# Side-chain substitutions in a minibinder for Arcobacteraceae malate dehydrogenase

An exposed strand edge needs backbone hydrogen bonds, a hydrophobic helical surface needs nonpolar side chains, and the charged groups around them need water or a partner. This site poses all three problems together. The target is malate dehydrogenase from Arcobacteraceae, and the sequence used here may be just one domain of it.

Target sequence: MIKSICKATSQDKNVVVRFHDKVIRYEVDSSEMAQDVSNLINKKNVLELSEIWDTLFESINQYKKQIA

Starting minibinder, 93 residues: SLENLSDSEFIAFYTLATVMALLKKNEPFIMRARVEDEKDPSKSTDYEFFYDPNNEEEFIKNQVKVVSEFVDLPDEDKKLILKELLKEVKKQQ

The two are predicted to dock like this:
């Protein structure tokens, strides 16, 4: 089962993304773009992207440990 | 790995990468972002992005400024994250 971390909606030229106690509001050039962005956010599987994140952040986290 | 990032940092990166995928429409555009704390909306930060399909490097540099609000990493590492996320989002279109 794929778990959604956030939810996005579009209101005119705005994309509103909600997660935890934070809201990100994006104003884009057109309402069509706002709909496209909100649809992509809701359809993307964040967990499928996590493997790329793991690879990149292993390298970054090793760097942070060395300087801390 | 992802355990070392807060959920809000991860969502901010993912949201930015998603917006970047829309940029492949090959049209210049401006996007503004406001990050708000739901408990205190007066604590908000505004960002502005300009995308030029012939100068994506300038767009990435501006995105690094947004990412720097959430992650304290060297700028080159933040650039690599954003570039990789953009590749993945473009693949899924």
């Amino acid at each position: 089962m794929i778990k959604s971390i956030c939810k996005a909606t579009s209101q005119d030229k705005n994309v509103v993304v909600r997660f935890h106690d934070k809201v990100i509001r994006y104003e884009v050039d057109s309402s069509e773009m706002a709909q496209d962005v909100s649809n992509l956010i809701n359809k993307k599987n964040v967990l499928e992207l996590s493997e790329i994140w793991d690879t990149l952040f292993e390298s970054i986290n090793q760097y942070k440990k060395q300087i801390a | 790995s992802l355990e070392n990032l807060s959920d809000s940092e991860f969502i901010a990166f993912y949201t930015l990468a998603t917006v970047m995928a829309l940029l492949k429409k090959n049209e210049p555009f401006i996007m503004r972002a406001r990050v708000e704390d739901e408990k205190d909306p007066s604590k908000s930060t505004d960002y502005e992005f300009f995308y030029d399909p012939n100068n994506e490097e300038e767009f990435i540099k501006n995105q690094v400024k947004v990412v720097s609000e959430f992650v304290d990493l060297p700028d080159e590492d933040k650039k690599l994250i954003l570039k990789e996320l953009l590749k993945e989002v473009k693949k899924q279109q």

The binder's first strand pairs with target V23, R25 and E27, while its first and third helices meet hydrophobic residues such as target I41, L49 and W53. Each variant is built from the current lead, initially the starting design, and compared with it. Residues belong to the binder unless labelled as the target's. All structures and binding effects here are computed, not measured.

## L5V and R32I

L5, in the opening loop, rests against target F57. R32, on the first strand, touches target E27 and pairs with its backbone. The variant ranks about level with the start, which stays the lead.

The pose shifts and V5 has no stable contact, but I32 keeps the backbone bond, which needs no particular side chain. E9 now reaches target F57, perhaps compensating.

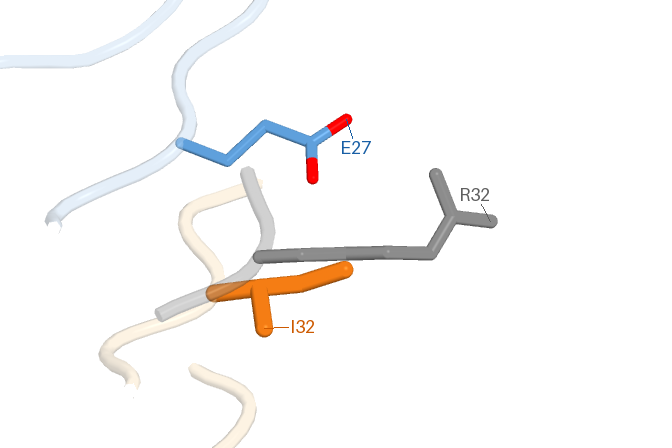
R32I beside target E27, with the old side chain gray, the new one orange and target residues blue. Each close-up shows one of several predicted models, with close polar atoms joined by dashes; only those that persist from model to model count as bonds in the text.

## F29L and A33R

Both substitutions lie on the first strand, where F29 contacts target D29 and M33, and A33 meets target Y26. Predicted affinity falls, and neither is kept.

The complex cannot be modelled reliably, so there are no contacts to explain the loss.

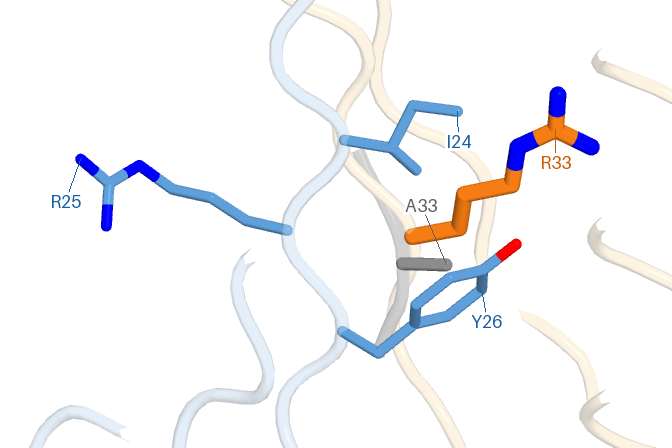
A33R with target I24, R25 and Y26.

## L16V and A33V

L16, in the first helix, only grazes target Y26, the ring that A33 sits against. This pair ranks higher and becomes the current lead.

V16 has no persistent contact, V33 stays on target Y26, and T18 now joins it. Packing around the ring may improve, though neither valine can be credited alone.

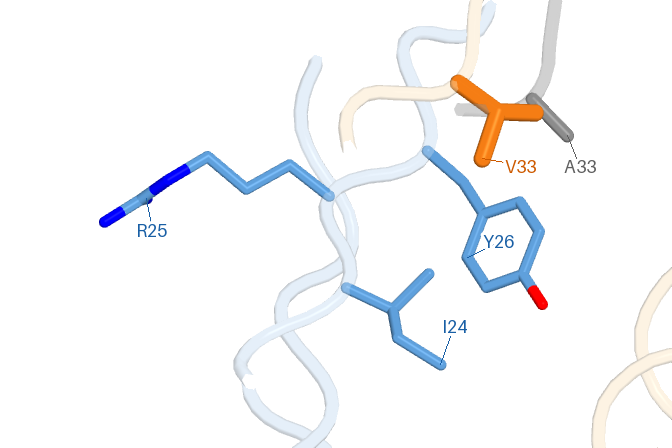
A33V near target I24, R25 and Y26.

## A21M

A21 faces target L40 from the first helix. Methionine here brings a predicted gain and is carried forward.

M21 touches the same leucine, but the pose shifts, bringing L2 onto target I60 and E3 onto target F57 while some aromatic contacts disappear. The benefit may come from this repositioning as much as from the longer side chain itself.

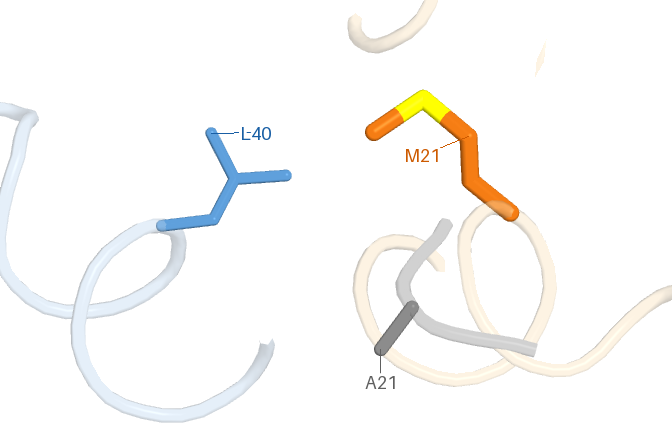
A21M beside target L40, with the old binder laid onto the new pose.

## E3K and V33A

E3K reverses the charge of a loop residue lying against target F57, while V33A restores alanine opposite target Y26. The variant ranks far lower and is dropped.

In a shifted pose, A33 still meets the tyrosine, but K3 has no lasting partner and D7 loses its hydrogen bonds to the backbone of target K3 and S4. The binder's N-terminal region seems less well anchored.

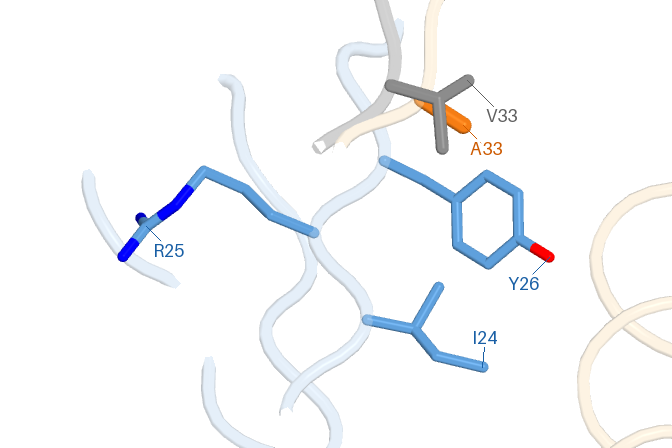
V33A alongside target I24, R25 and Y26.

## T18Y and R32Y

T18, in the first helix, now contacts target L40 and I41, and R32 forms a salt bridge with target E27. The double tyrosine variant underperforms in silico, leaving the lead unchanged.

Y18 trades target I41 for K44, and Y32 keeps the backbone bond without the salt bridge. Either the added bulk or the missing charge could be responsible.

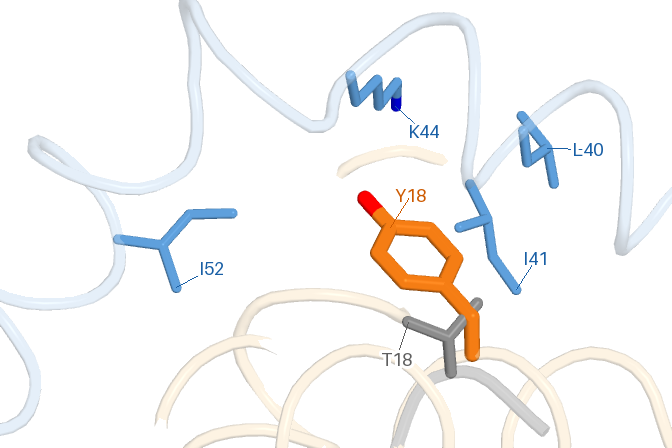
T18Y among target L40, I41, K44 and I52.

## E3K, I11A and V33A

E3K and V33A return, at the positions touching target F57 and Y26. With them comes a shortening of I11, which contacts target C6 and F19 from the first helix. Predicted affinity rises, and all three enter the current lead.

A11 sits against target I5, while L2 and N4 gain contacts with target W53. The other two substitutions fare badly on the same parent, so I11A makes the difference in this background. A small side chain plausibly lets the helix and preceding loop settle more favorably.

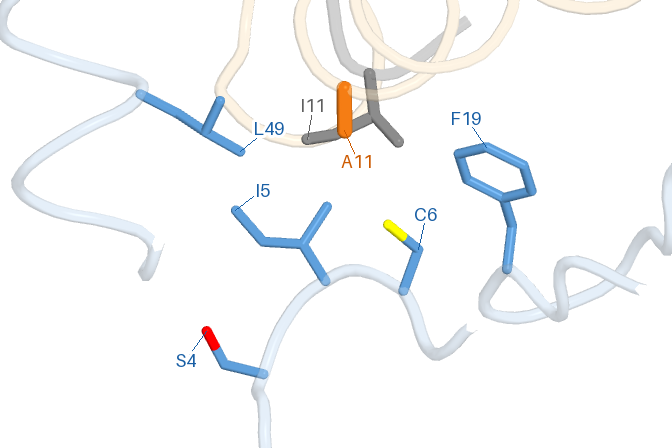
I11A with target S4, I5, C6, F19 and L49.

## E36D and L80D

On the strand, E36 forms a salt bridge with target R25. In the third helix, L80 covers target I60 and Y63. The predicted loss is large, and the lead stands.

D36 keeps its backbone bond to target V23 but loses the salt bridge, and D80 disengages. Aspartate is probably too short at the first site and too polar at the second, though their costs cannot be separated.

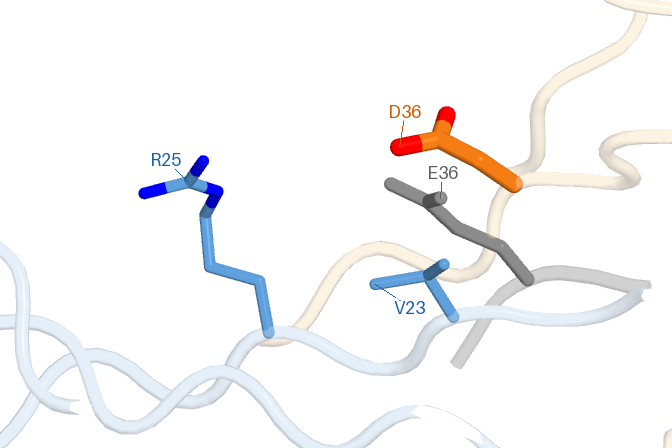
E36D next to target V23 and R25.

## A33Q and R34N

A33 touches target Y26, and its neighbor R34 lies along target R25, pairing with its backbone. This variant is far inferior by the score and is set aside.

Q33 still meets the ring, while N34 retains only the backbone bond. Hydrogen bonds from N4 and Y14 also vanish, suggesting that the disturbance spreads beyond the strand.

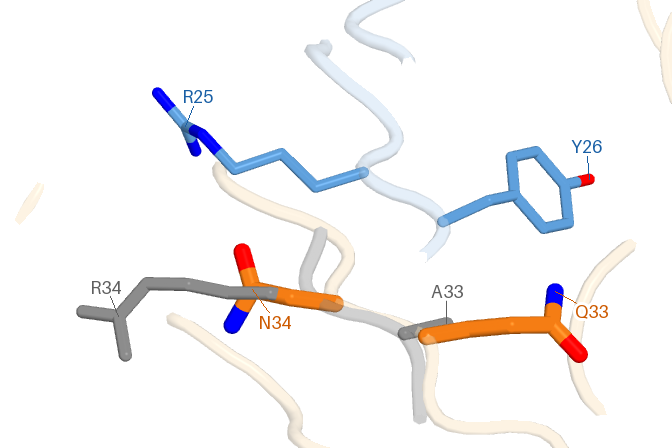
R34N and A33Q opposite target R25 and Y26.

## Y14V and E38A

Y14, in the first helix, contacts target I41, K44 and L49 and hydrogen-bonds to the backbone of target L40. E38, in the loop after the strand, forms a salt bridge with target R18. Predicted affinity falls sharply, so the lead is retained.

V14 reaches only target K44 and L49. A38 keeps a backbone bond to target D21 but gives up the salt bridge. Losing tyrosine's reach and hydroxyl is a plausible cost, although this pair does not isolate it.

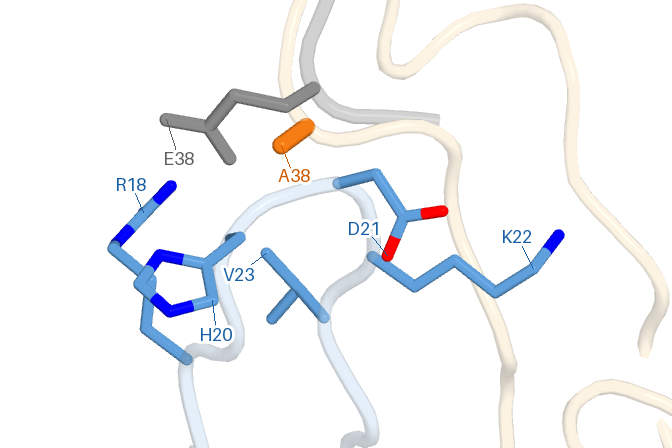
E38A with target R18, H20, D21, K22 and V23.

## A11M

A11 presents just a methyl group to target I5. With methionine in its place the design ranks lower, so alanine stays.

M11 adds contacts with target C6 and L49, but N4 leaves target W53 and F57, and D7 leaves target V46. The extra local packing appears to come at its neighbors' expense.

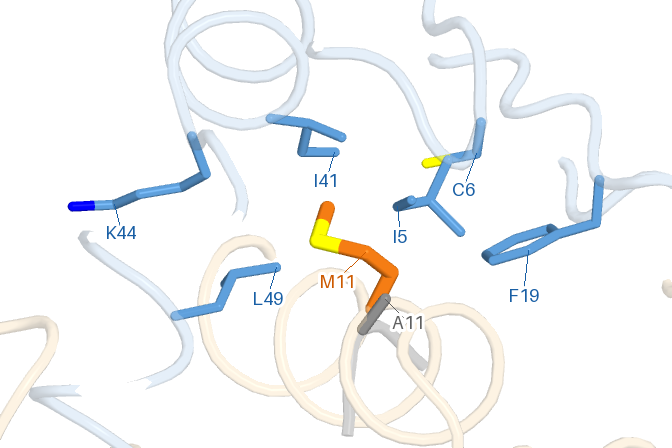
A11M amid target I5, C6, F19, I41, K44 and L49.

## F10L and D77Y

F10 extends from the first helix to target L49, I52 and W53. D77, in the third helix, pairs with the positive charge of target K64. The result is a large predicted loss, and both substitutions are discarded.

L10 holds only target W53, and Y77 touches the lysine without a salt bridge. Reduced hydrophobic coverage and the lost charge pair may both contribute.

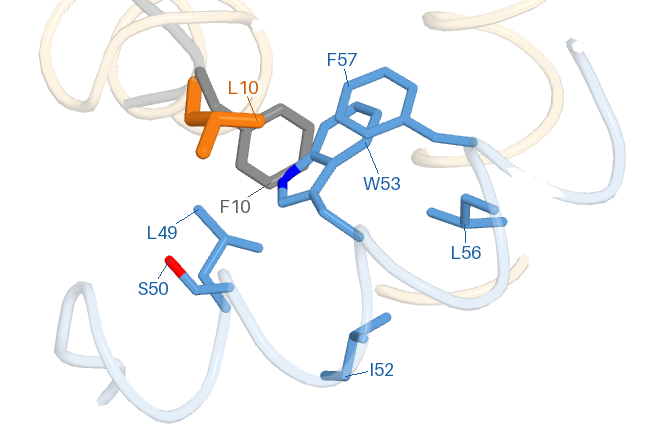
F10L facing target L49, S50, I52, W53, L56 and F57.

## L5W and E38R

L5 leans on target W53 in the current lead, while E38 pairs with target R18. The variant underperforms by a wide margin in silico and goes no further.

W5 spans target W53 and F57, but N4 loses both. R38 gains a hydrogen bond to the backbone of target F19 while placing a positive charge near target R18. Repulsion and a displaced opening loop are both reasonable explanations.

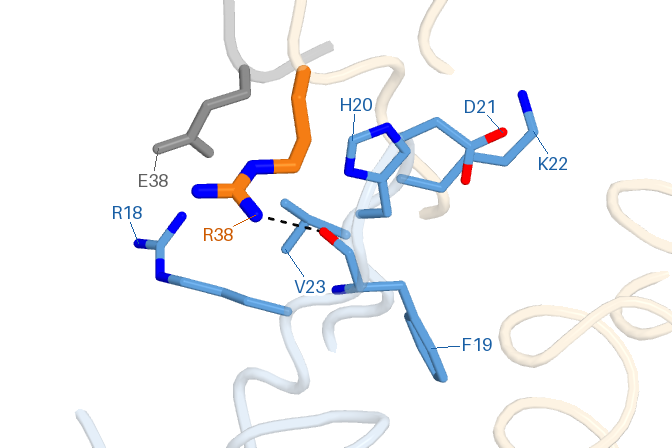
E38R beside the target segment from R18 to V23.

## R34W, F70Y and E88I

R34 lies against target R25. F70, in the second helix, contacts target F19, K22 and I24, and E88, in the third, touches target L56. The trio ranks far lower than the current lead, which remains in place.

W34 preserves its strand pairing, but the pose changes: Y70 now meets target I60, I88 meets target I52 and T55, and L2 loses its hydrophobic contacts. The rearrangement probably matters, but cannot be traced to one substitution.

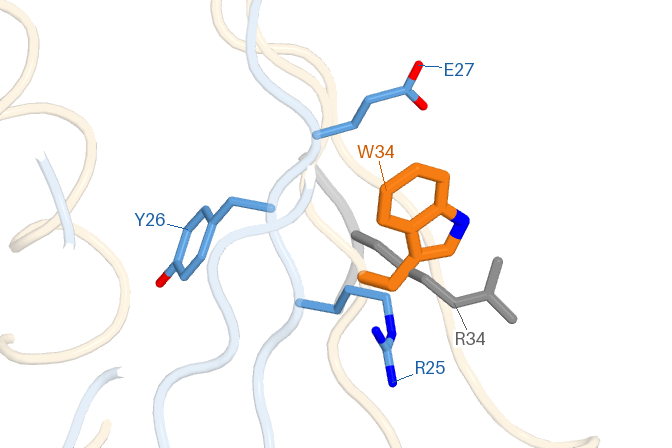
R34W near target R25, Y26 and E27, with the old binder overlaid on the new pose.

## A11F

Here an aromatic ring replaces the methyl group of A11, next to target I5. Predicted affinity falls steeply, and alanine is kept.

F11 contacts target C6, F19 and L49 instead, D7 loses target V46, and D37 comes close to the like charge of target D21. Together with the isoleucine and methionine results, this suggests that bulk at position 11 compromises the wider fit.

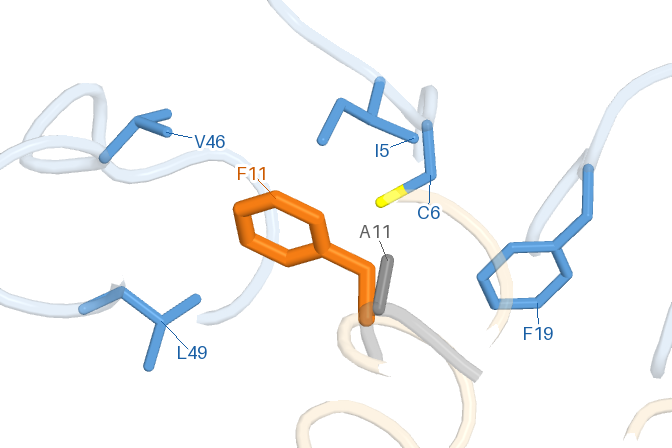
A11F among target I5, C6, F19, V46 and L49.

## S8E and E38A

S8, early in the first helix, only brushes target I5 and F19. E38 holds its salt bridge to target R18. This variant outperforms the current lead in silico and replaces it.

E8 lies against both hydrophobic residues and hydrogen-bonds to the backbone of target H20, plausibly using its methylene groups for packing and its carboxylate as an acceptor. A38 keeps the backbone bond to target D21 and touches target K22. The salt bridge is dispensable in this combination, which points toward Y14V in the earlier loss, although E38A is never tested alone.

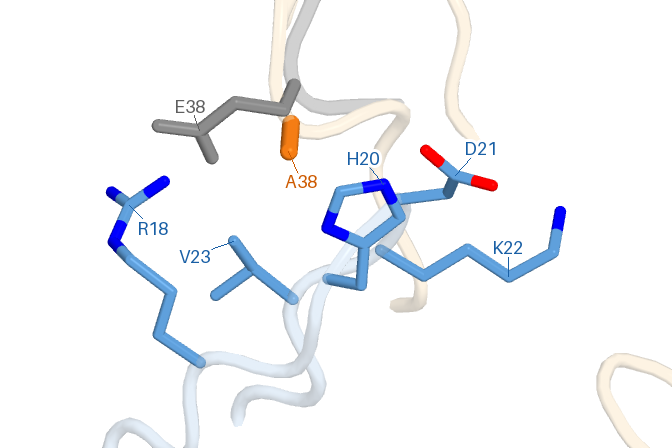
E38A alongside target R18, H20, D21, K22 and V23.

## L5M and E69K

L5 contacts target W53, while E69, in the second helix, is at the edge of contact with target K22. The pair is far inferior by the score and is not adopted.

The pose shifts, neither new side chain finds a steady partner, and L2 and N4 lose hydrogen bonds. Methionine may anchor the loop less well, or K69 may be repelled by target K22.

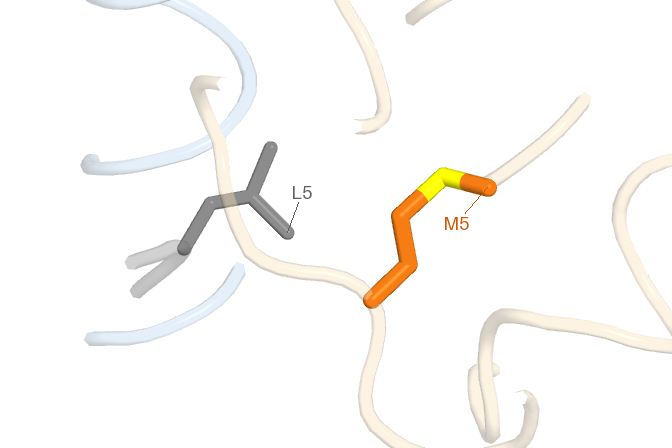
L5M with the old binder laid onto the new pose and no target residue near enough to draw.

## The final lead: E3K, S8E, I11A, L16V, A21M and E38A

The best design overall is the S8E and E38A variant, which also inherits E3K, I11A, L16V and A21M, with position 33 back to alanine. It ranks far higher than the start, and its interface is predicted with confidence.

Final sequence: SLKNLSDEEFAAFYTVATVMMLLKKNEPFIMRARVEDAKDPSKSTDYEFFYDPNNEEEFIKNQVKVVSEFVDLPDEDKKLILKELLKEVKKQQ

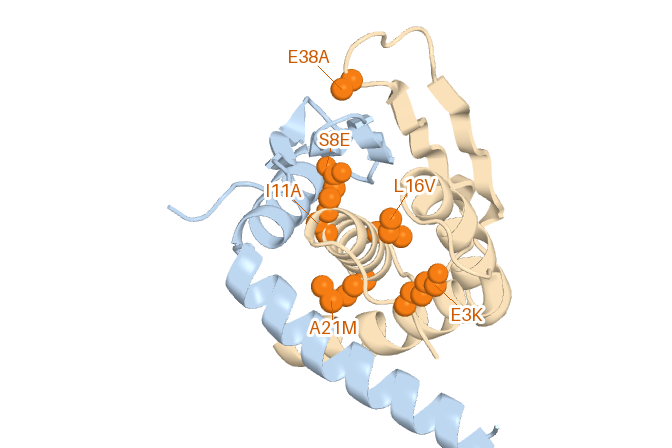
The whole final complex, with the target pale blue, the binder pale orange and side chains that differ from the start as orange spheres.

## What this target wants from a binder

The predictions favor a paired strand beside a well-fitted hydrophobic helix. Binder positions 32, 34, 36 and 38 supply backbone hydrogen bonds, with R32 and E36 adding salt bridges to target E27 and R25. Opposite target Y26, position 33 is alanine or valine in every lead, while variants carrying arginine or glutamine rank lower.

On the first helix, the clearest preference is for a small residue at 11, where alanine outranks isoleucine, methionine and phenylalanine. Methionine at 21 also gives a predicted gain on its own, though it is not among the final contacts. Combined substitutions give more tentative support to aromatic rings at 10 and 14, and to glutamate at 8 paired with alanine at 38.

Along the target's last helix, the favored design places L2, N4 and L5 around target W53, nonpolar L80 against target I60 and Y63, and acidic D77 beside target K64. The predictions argue against bulk at 11 and, less certainly, against negative charge at 80 or positive charge at 38 and 69. Many lower-ranked variants also loosen the opening loop, so a new contact has to be weighed against those it displaces.